# Substitutions in a nanobody designed against a TfoX C-terminal domain-containing protein

The starting design was a nanobody, modelled with all three of its binding loops (CDRs) against a TfoX C-terminal domain-containing protein. All structures and changes in binding described here came from computer prediction, not from laboratory measurement.

Target sequence: MIGENERKAMLEAYSIGPKMIAYLEEIGIERLADLKGADAGEIAMRIDIAMGRKHMNRLGVAALENLIALANERSHDAL

Starting nanobody: QVQLQESGGGLVQAGGSLRLSCAASGNKHILATLGWYRQAPGKEREFVAAIDINGLTEYADSVKGRFTISRDNAKNTVYLQMNSLKPEDTAVYYCASNFGDYWGQGTQVTVSS

Backbone model:
């Protein structure tokens, strides 16, 4: 489950909304920092596997790239 | 909050053209990818086309070469140019955010033979 503060942080990335956050919950992502250094294509594939069908398109991958870039730019969640 | 308002629907003969508009307002981050879905009577809503703030586009196979999506970022408005319309394009067309987090009210497009 992604908490309110983490949800607010994720929603700052372009093209990320409640549905993408729900997809990330399905694959066990709980914090923006969990995406640091991730590959957007790999995350998209994990989502498709969890959802049981091909769900992500180029725009979905681009949205994940925005989110991963945001995760890489932020300070570590040390607290 | 997020508001999406479609316009430009109507009745057109097969082979004709229509241009749909979607005026968007609200959270600019969620609205950075906008698209069009359609729903014919008795059928499930299906993806038509989408565009992100950088101009990257995606089209359903059934509309490639006939439909063109574009956007005016200054007006926060997305357009769907529909050419070579066929009766099977008849549907209510919805503007939506990425993956359908937010939807407009829909605009009817009817293509007669």
């Amino acid at each position: 489950m992604i908490g309110e503060n983490e949800r607010k942080a994720m929603l700052e990335a372009y093209s990320i909304g409640p549905k993408m956050i729900a997809y990330l919950e399905e694959i066990g992502i709980e914090r923006l920092a969990d995406l640091k250094g991730a590959d957007a294509g790999e995350i998209a594939m994990r989502i498709d596997i969890a959802m049981g069908r091909k769900h992500m398109n180029r725009l979905g991958v681009a949205a994940l790239e925005n989110l991963i870039a945001l995760a890489n730019e932020r300070s570590h969640d040390a607290l | 909050q997020v508001q999406l308002q479609e316009s430009g629907g109507g009745l057109v003969q097969a082979g004709g053209s229509l241009r749909l508009s979607c005026a968007a307002s609200g959270n600019k981050h969620i609205l950075a990818t906008l698209g069009w879905y359609r729903q014919a009577p008795g059928k499930e809503r299906e993806f038509v086309a989408a565009i992100d703030i950088n101009g990257l586009t995606e089209y359903a196979d059934s509309v490639k070469g006939r439909f063109t999506i574009s956007r005016d970022n200054a007006k926060n408005t997305v357009y769907l140019q529909m050419n070579s319309l066929k009766p099977e394009d008849t549907a209510v067309y919805y503007c939506a955010s990425n993956f359908g987090d937010y939807w407009g009210q829909g605009t009817q497009v009817t293509v007669s033979s």

Residues are numbered sequentially along each chain, not by an antibody scheme. The binder's CDR1 lay against the target's Glu12, Tyr14 and Ser15, while CDR2 covered the target's Asn57, Arg58 and Leu59, where a loop runs into a helix. CDR3 reached the target's Gly17, Pro18 and Lys19 and extended toward its Met20, Tyr23, Met56 and Gly60. Each mutant was made from the best design so far, initially this one, and compared with it.

1. L56T changed the binder's Leu56, in CDR2, which had rested against the target's Arg58 and Leu59. The mutant was predicted to be a weaker hit than the starting design and was set aside. It could not be placed reliably on the target, so its contacts were unknown. Threonine, being shorter and more polar, may have covered that surface less well.

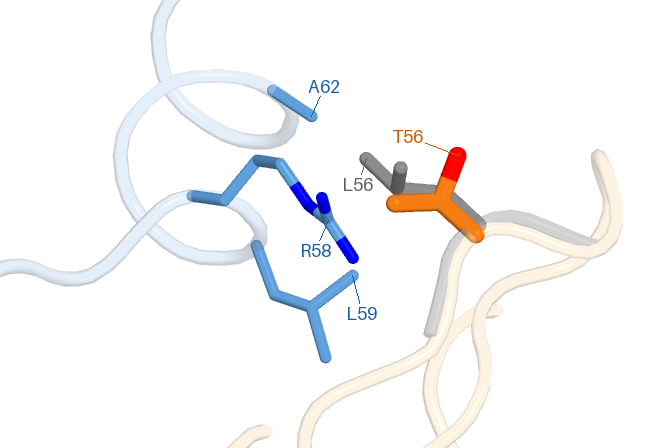
L56T is shown near the target's Arg58, Leu59 and Ala62, with the old side chain gray, the new one orange and target residues blue, as in all the close-ups. These views use one predicted model apiece and draw its polar contacts as dashes; the discussion ignores those that don't recur across predictions.

2. D101N replaced Asp101 in CDR3, which had lain against the target's Gly17, Pro18 and Lys19 and hydrogen-bonded to the Lys19 backbone. The prediction was a far worse binder, with no dependable pose. Asparagine keeps nearly the same shape, which pointed to the lost charge. A carboxylate suits the start of a helix, where backbone NH groups are exposed, and the nearby lysine may have added attraction.

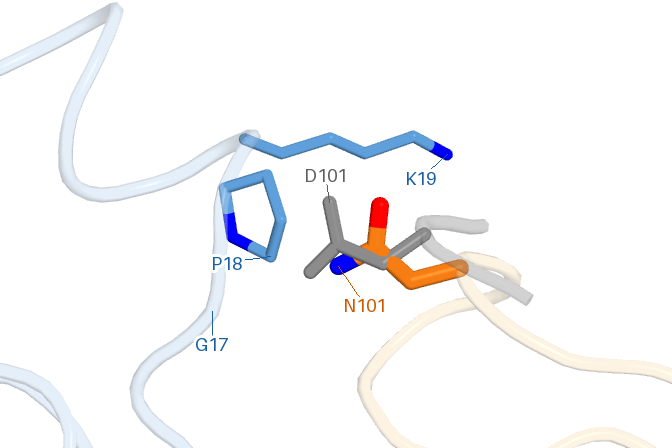
D101N is shown beside the target's Gly17, Pro18 and Lys19.

3. H29Y and A32S both altered CDR1. His29 had contacted the target's Glu12 and Tyr14, hydrogen-bonded to the Glu12 backbone and made a backbone-to-backbone bond with Ser15. Ala32 had also touched the target's Tyr14. Grafting the pair onto the best design so far loosened its predicted grip. Tyr29 kept everything except the bond to Glu12, Ser32 still met Tyr14, and the binder's Ile30 gained contact with the target's Gly17. The missing bond may have mattered, but either substitution could have been responsible.

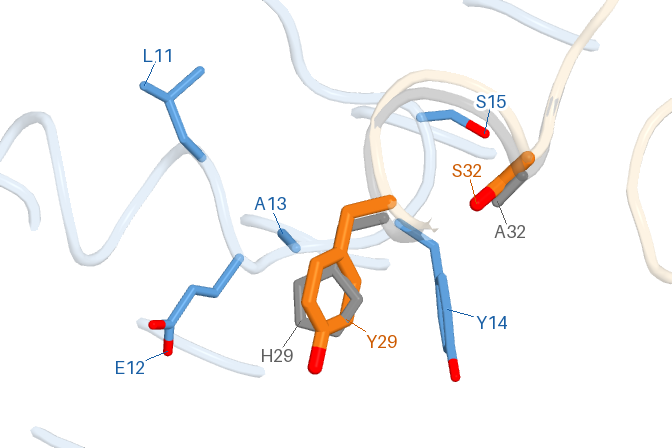
H29Y and A32S are shown with the target's stretch from Leu11 to Ser15.

4. D52R changed Asp52 in CDR2, which had sat against the target's Leu59. Carrying it, the binder was severely impaired in predicted binding and had no reliable placement. A long, positive side chain may have been crowded here, or repelled by the target's Arg58.

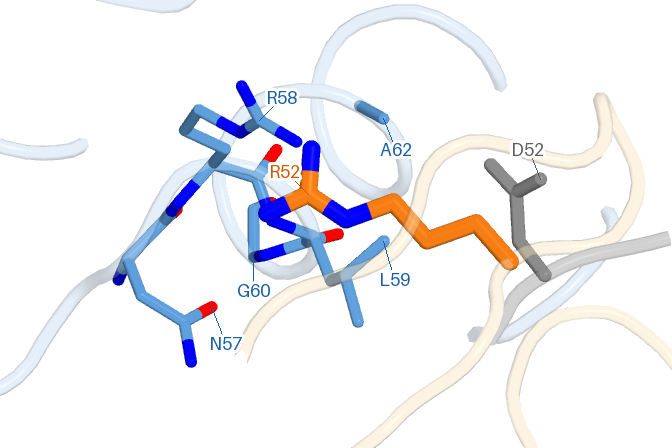
D52R, laid onto the earlier design's pose, is shown near the target's Asn57, Arg58 and Leu59.

5. E58I and F99E came together. Glu58, in CDR2, had touched the target's Asn57 and Leu59 and formed a salt bridge with Arg58. Phe99, in CDR3, had nestled among the target's Lys19, Met20, Tyr23, Met56 and Gly60, its backbone hydrogen-bonded to Lys19. The mutant was a weaker predicted hit. Ile58 lost the salt bridge, and Glu99 kept only the backbone bond. The binder's Asn98 and Gly100 also lost their bonds to the target's Ser15 and Lys19, respectively. A charge probably suited the largely nonpolar patch around Phe99 poorly, though the two effects could not be separated.

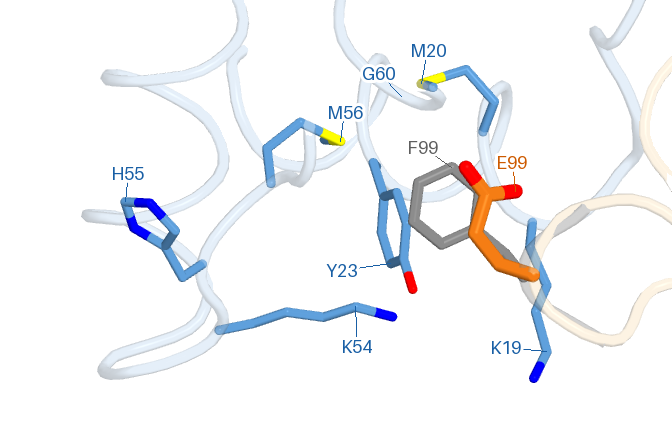
F99E is shown among the target's Lys19, Met20, Tyr23, Met56 and Gly60.

6. T57Q changed a CDR2 threonine whose backbone had hydrogen-bonded to the target's Arg58, while D101S replaced the aspartate beside the target's Gly17, Pro18 and Lys19. The computed result was a much worse binder with an uncertain pose. Losing the carboxylate could have been enough, as in mutant 2, so little was learned about Gln57.

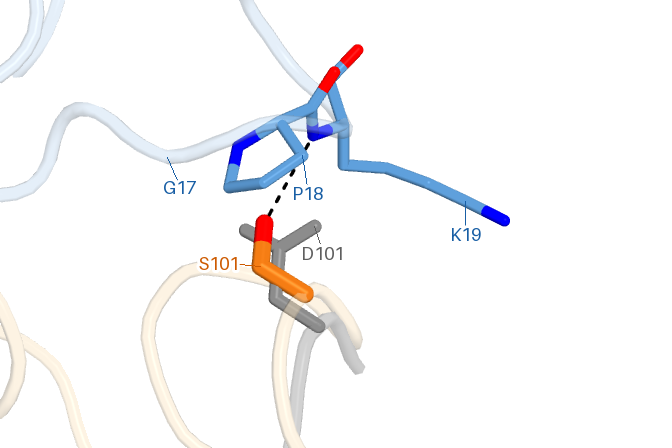
D101S is shown next to the target's Gly17, Pro18 and Lys19.

7. I30L in CDR1 was paired with A50T in CDR2. Ile30 had only grazed the target's Ile16, and Ala50 its Leu59. Adding both greatly loosened the predicted grip, leaving no trustworthy pose. Such slight original contacts did not explain so large a loss, though either residue might have helped shape its loop.

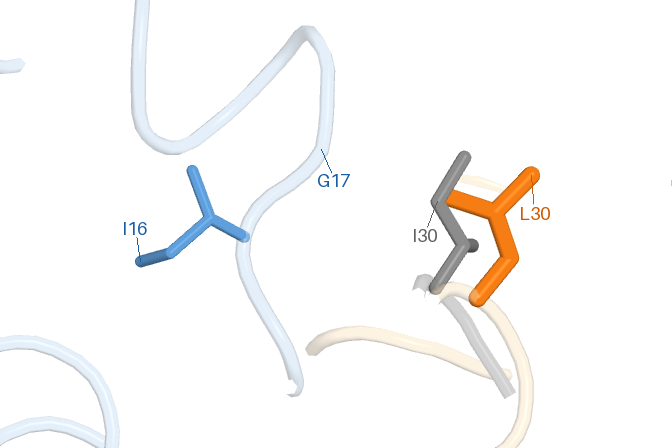
I30L is shown near the target's Ile16 and Gly17.

8. N98Y replaced Asn98 in CDR3, which had hydrogen-bonded to the backbone of the target's Ser15. With tyrosine there, predicted binding was impaired. Tyr98 gave up that bond, lay against the target's Leu59, Gly60 and Ala63, and bonded to the Gly60 backbone. Meanwhile the binder's Phe99 lost contact with Gly60. The large ring may have competed with its neighbor for space, a reminder that new contacts need not bring a better prediction.

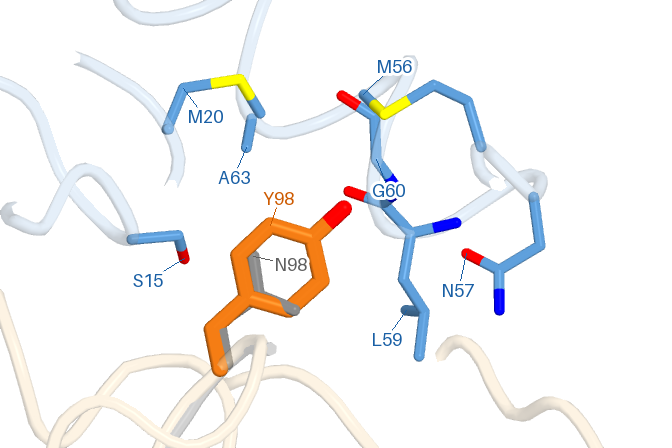
N98Y is shown with the target's Ser15, Leu59, Gly60 and Ala63.

9. A50W put tryptophan in place of the CDR2 alanine that had just brushed the target's Leu59. This mutant was a far weaker hit in the prediction and could not be positioned with confidence. Both mutants that enlarged position 50 had now fared badly, suggesting that there was little room there.

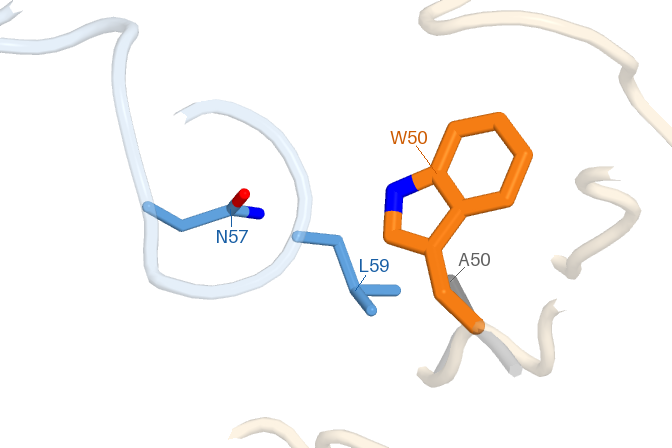
A50W is shown near the target's Asn57 and Leu59.

10. A32S was tried alone, adding a hydroxyl to the CDR1 alanine that had touched the target's Tyr14. The model indicated a worse binder. Ser32 still touched Tyr14, so the contacts offered no explanation, although a methyl group may suit that ring better than an unpartnered hydroxyl. This substitution might therefore have accounted for mutant 3, leaving the effect of H29Y open.

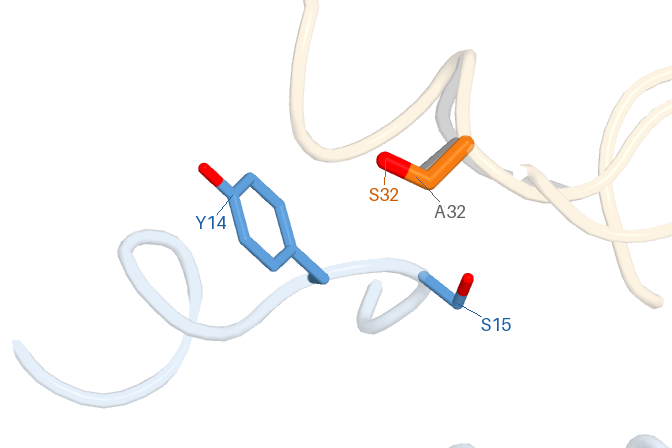
A32S is shown beside the target's Tyr14 and Ser15.

11. N98D gave a negative charge to the CDR3 position that had bonded to the backbone of the target's Ser15. Introducing it loosened the expected grip. Asp98 touched Ser15 without the hydrogen bond, plausibly because aspartate lacks asparagine's donor group. The surroundings shifted too: the binder's Phe99 left the target's Lys19 for Leu59 and Ala63, its Thr33 lost Leu59, and its Ala32 gained Ser15. An unpartnered charge may have unsettled the loop.

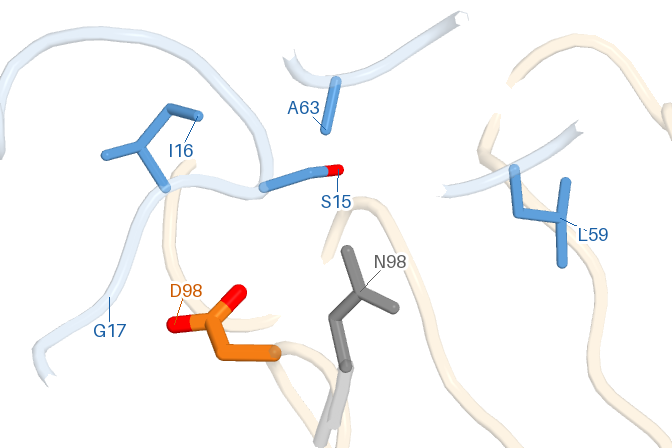
N98D is shown with the target's Ser15, Ile16, Gly17, Leu59 and Ala63.

12. E58L replaced the CDR2 glutamate salt-bridged to the target's Arg58, and D101E lengthened the CDR3 acid bonded to the target's Lys19 backbone. Carrying both, the binder was heavily impaired in modelled binding, with no credible pose. Glu101 retained the charge, so exact reach might also have mattered there, but the change at position 58 prevented a firm conclusion.

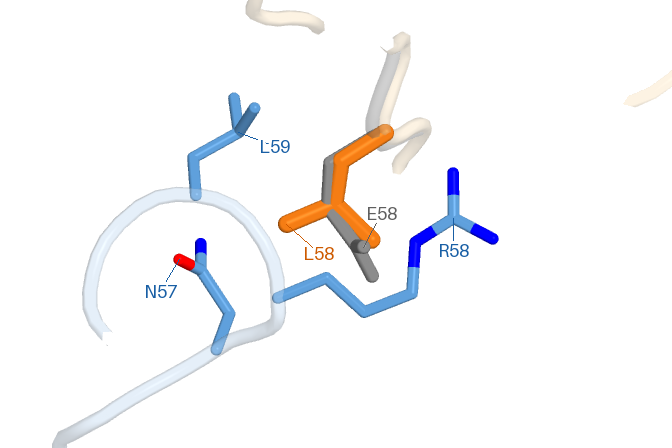
E58L, laid onto the earlier design's pose, is shown by the target's Asn57, Arg58 and Leu59.

13. I51T changed a CDR2 residue at the fringe of the target's Leu59, and F99V replaced the ring lying against the target's Met20, Tyr23 and Met56. The mutant was predicted to be a weaker hit. Thr51 remained peripheral, while Val99 touched only the target's Lys19. The binder's Asn98 and Gly100 lost their hydrogen bonds, and its Thr33 lost the target's Leu59. Valine was probably too short to reach the nonpolar patch, though I51T may have contributed.

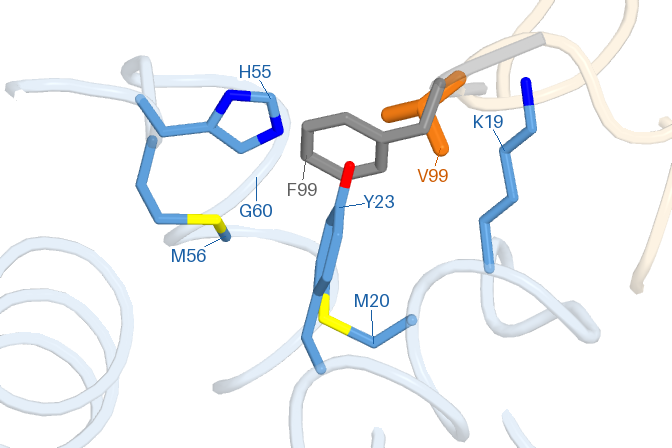
F99V is shown with the target's Lys19, Met20, Tyr23, Met56 and Gly60.

14. G100A and D101T altered adjacent CDR3 residues. Gly100 had bonded through its backbone to the target's Lys19, and Asp101 had bonded to that lysine's backbone. The prediction was a much worse binder whose placement was unresolved. The missing carboxylate was again a likely cause, and alanine may also have restricted a backbone shape that glycine allowed.

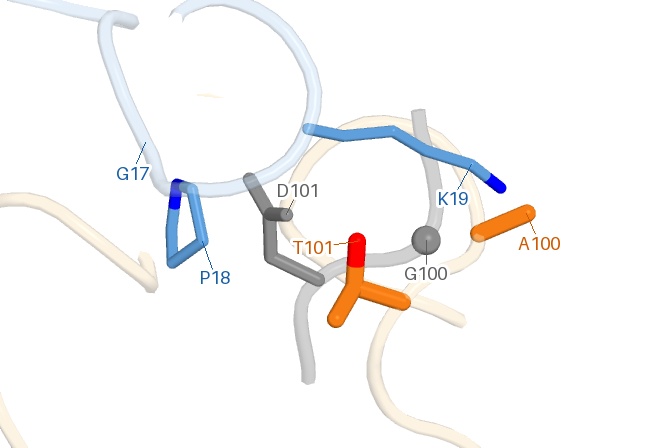
G100A and D101T are shown beside the target's Gly17, Pro18 and Lys19.

15. A32G removed the CDR1 methyl group touching the target's Tyr14, while G100V added a branched side chain at the CDR3 position bonded to the target's Lys19. Together they loosened the computed grip. Gly32 only skimmed Tyr14 and Ser15, and Val100 hardly met Lys19. The binder's Phe99 also lost Lys19, and its Asn98 lost the bond to the target's Ser15. Thinner packing in CDR1, a distorted CDR3, or both could have been responsible.

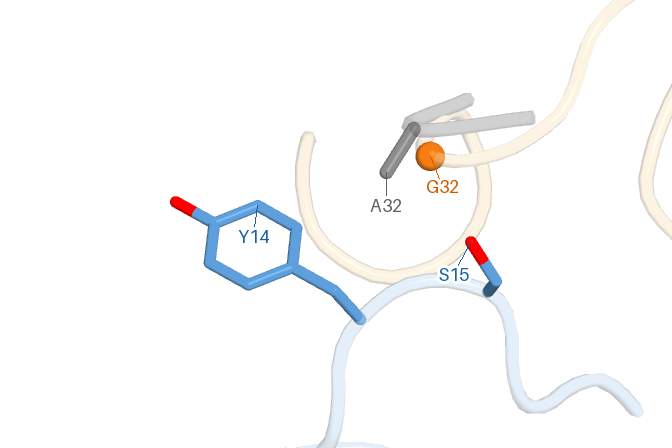
A32G is shown next to the target's Tyr14 and Ser15.

16. L56M changed the CDR2 leucine on the target's Arg58 and Leu59, and D101R reversed the charge beside the target's Gly17, Pro18 and Lys19. With these, predicted binding was greatly impaired and no reliable pose emerged. Arginine would be expected to sit poorly near a lysine and the positive end of a helix. Met56 in the binder could not be judged separately.

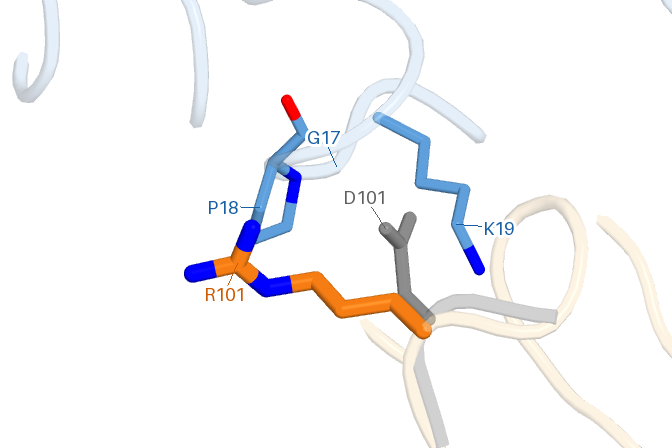
D101R, laid onto the earlier design's pose, is shown near the target's Gly17, Pro18 and Lys19.

17. D52N neutralized the CDR2 aspartate against the target's Leu59. F99Y added a hydroxyl to the CDR3 ring among the target's Lys19, Met20, Tyr23, Met56 and Gly60. The mutant was a stronger predicted hit, and both substitutions were carried forward in the new best design so far. Asn52 still touched Leu59. Tyr99 lost Lys19 but kept the remaining packing, reached the target's His55, and hydrogen-bonded to Asn57 and to the backbones of His55 and Asn57. Tyrosine plausibly filled the nonpolar patch while engaging its polar rim, and a neutral residue may have sat more comfortably against leucine. Neither substitution was tested alone.

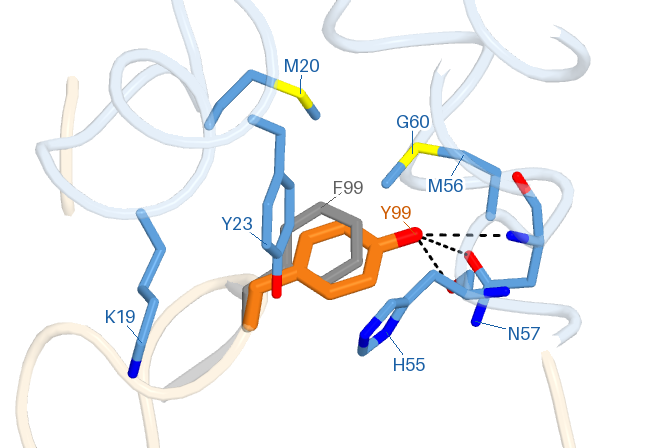
F99Y is shown among the target's Met20, Tyr23, His55, Met56, Asn57 and Gly60.

18. N98L, made on the design carrying D52N and F99Y, replaced the CDR3 asparagine bonded to the backbone of the target's Ser15. The model indicated a better binder, and the substitution was kept. Leu98 traded that bond for contact with the target's Leu59. Leucine probably offered nonpolar packing without tyrosine's bulk or aspartate's charge, although those alternatives had been tried only in the starting design.

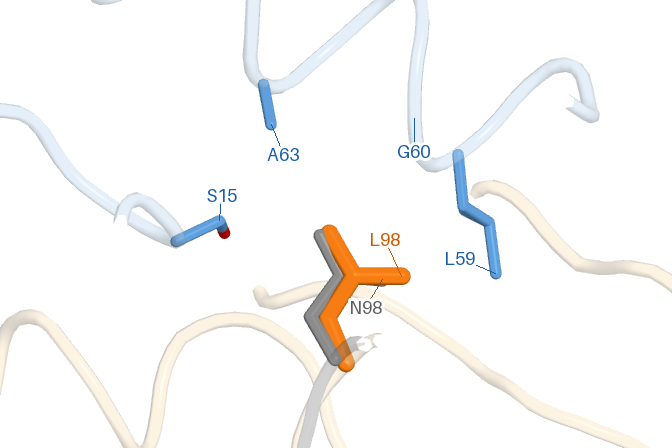
N98L is shown with the target's Ser15, Leu59, Gly60 and Ala63.

The best design overall was mutant 18, carrying D52N, N98L and F99Y. It was predicted to bind far better than the starting design, though its modelled interface was only moderately confident.

Final nanobody: QVQLQESGGGLVQAGGSLRLSCAASGNKHILATLGWYRQAPGKEREFVAAININGLTEYADSVKGRFTISRDNAKNTVYLQMNSLKPEDTAVYYCASLYGDYWGQGTQVTVSS

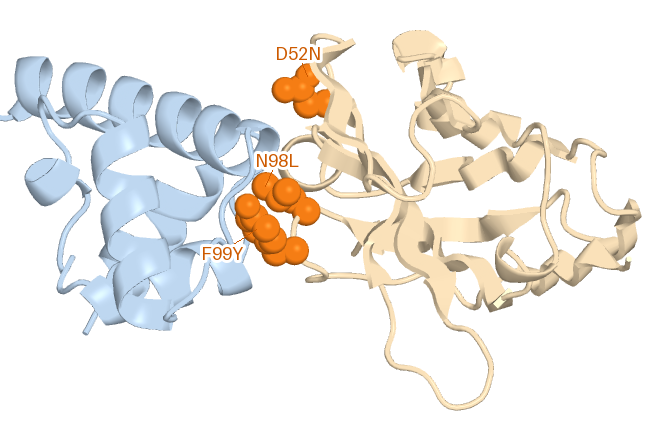
The final complex is shown with the target pale blue, the binder pale orange and the side chains that differ from the start as orange spheres.

For this target, the predictions favored a CDR3 with three complementary side chains. Leucine at binder position 98 lay against the target's Leu59. Tyrosine at 99 covered the target's Met20, Tyr23, His55 and Met56, and in the final model touched Lys19 and bonded to the Asn57 backbone. Aspartate at 101 met the start of the target's helix at Pro18 and Lys19, and every mutant that replaced it fared far worse in prediction.

Around that core, the favored design gathered the binder's Thr33, Asn52, Leu56 and Glu58 on the target's Leu59, with Glu58 now touching Arg58 without a salt bridge. It also kept the binder's His29 and Ala32 against the target's Tyr14, and Thr33 bonded to Ser15. The predictions argued against serine at binder position 32, tryptophan at 50, arginine at 52, threonine at 56, and tyrosine or aspartate at 98. Less firmly, because the evidence came from paired substitutions, they also argued against losing the aromatic ring at 99 or the glycine at 100.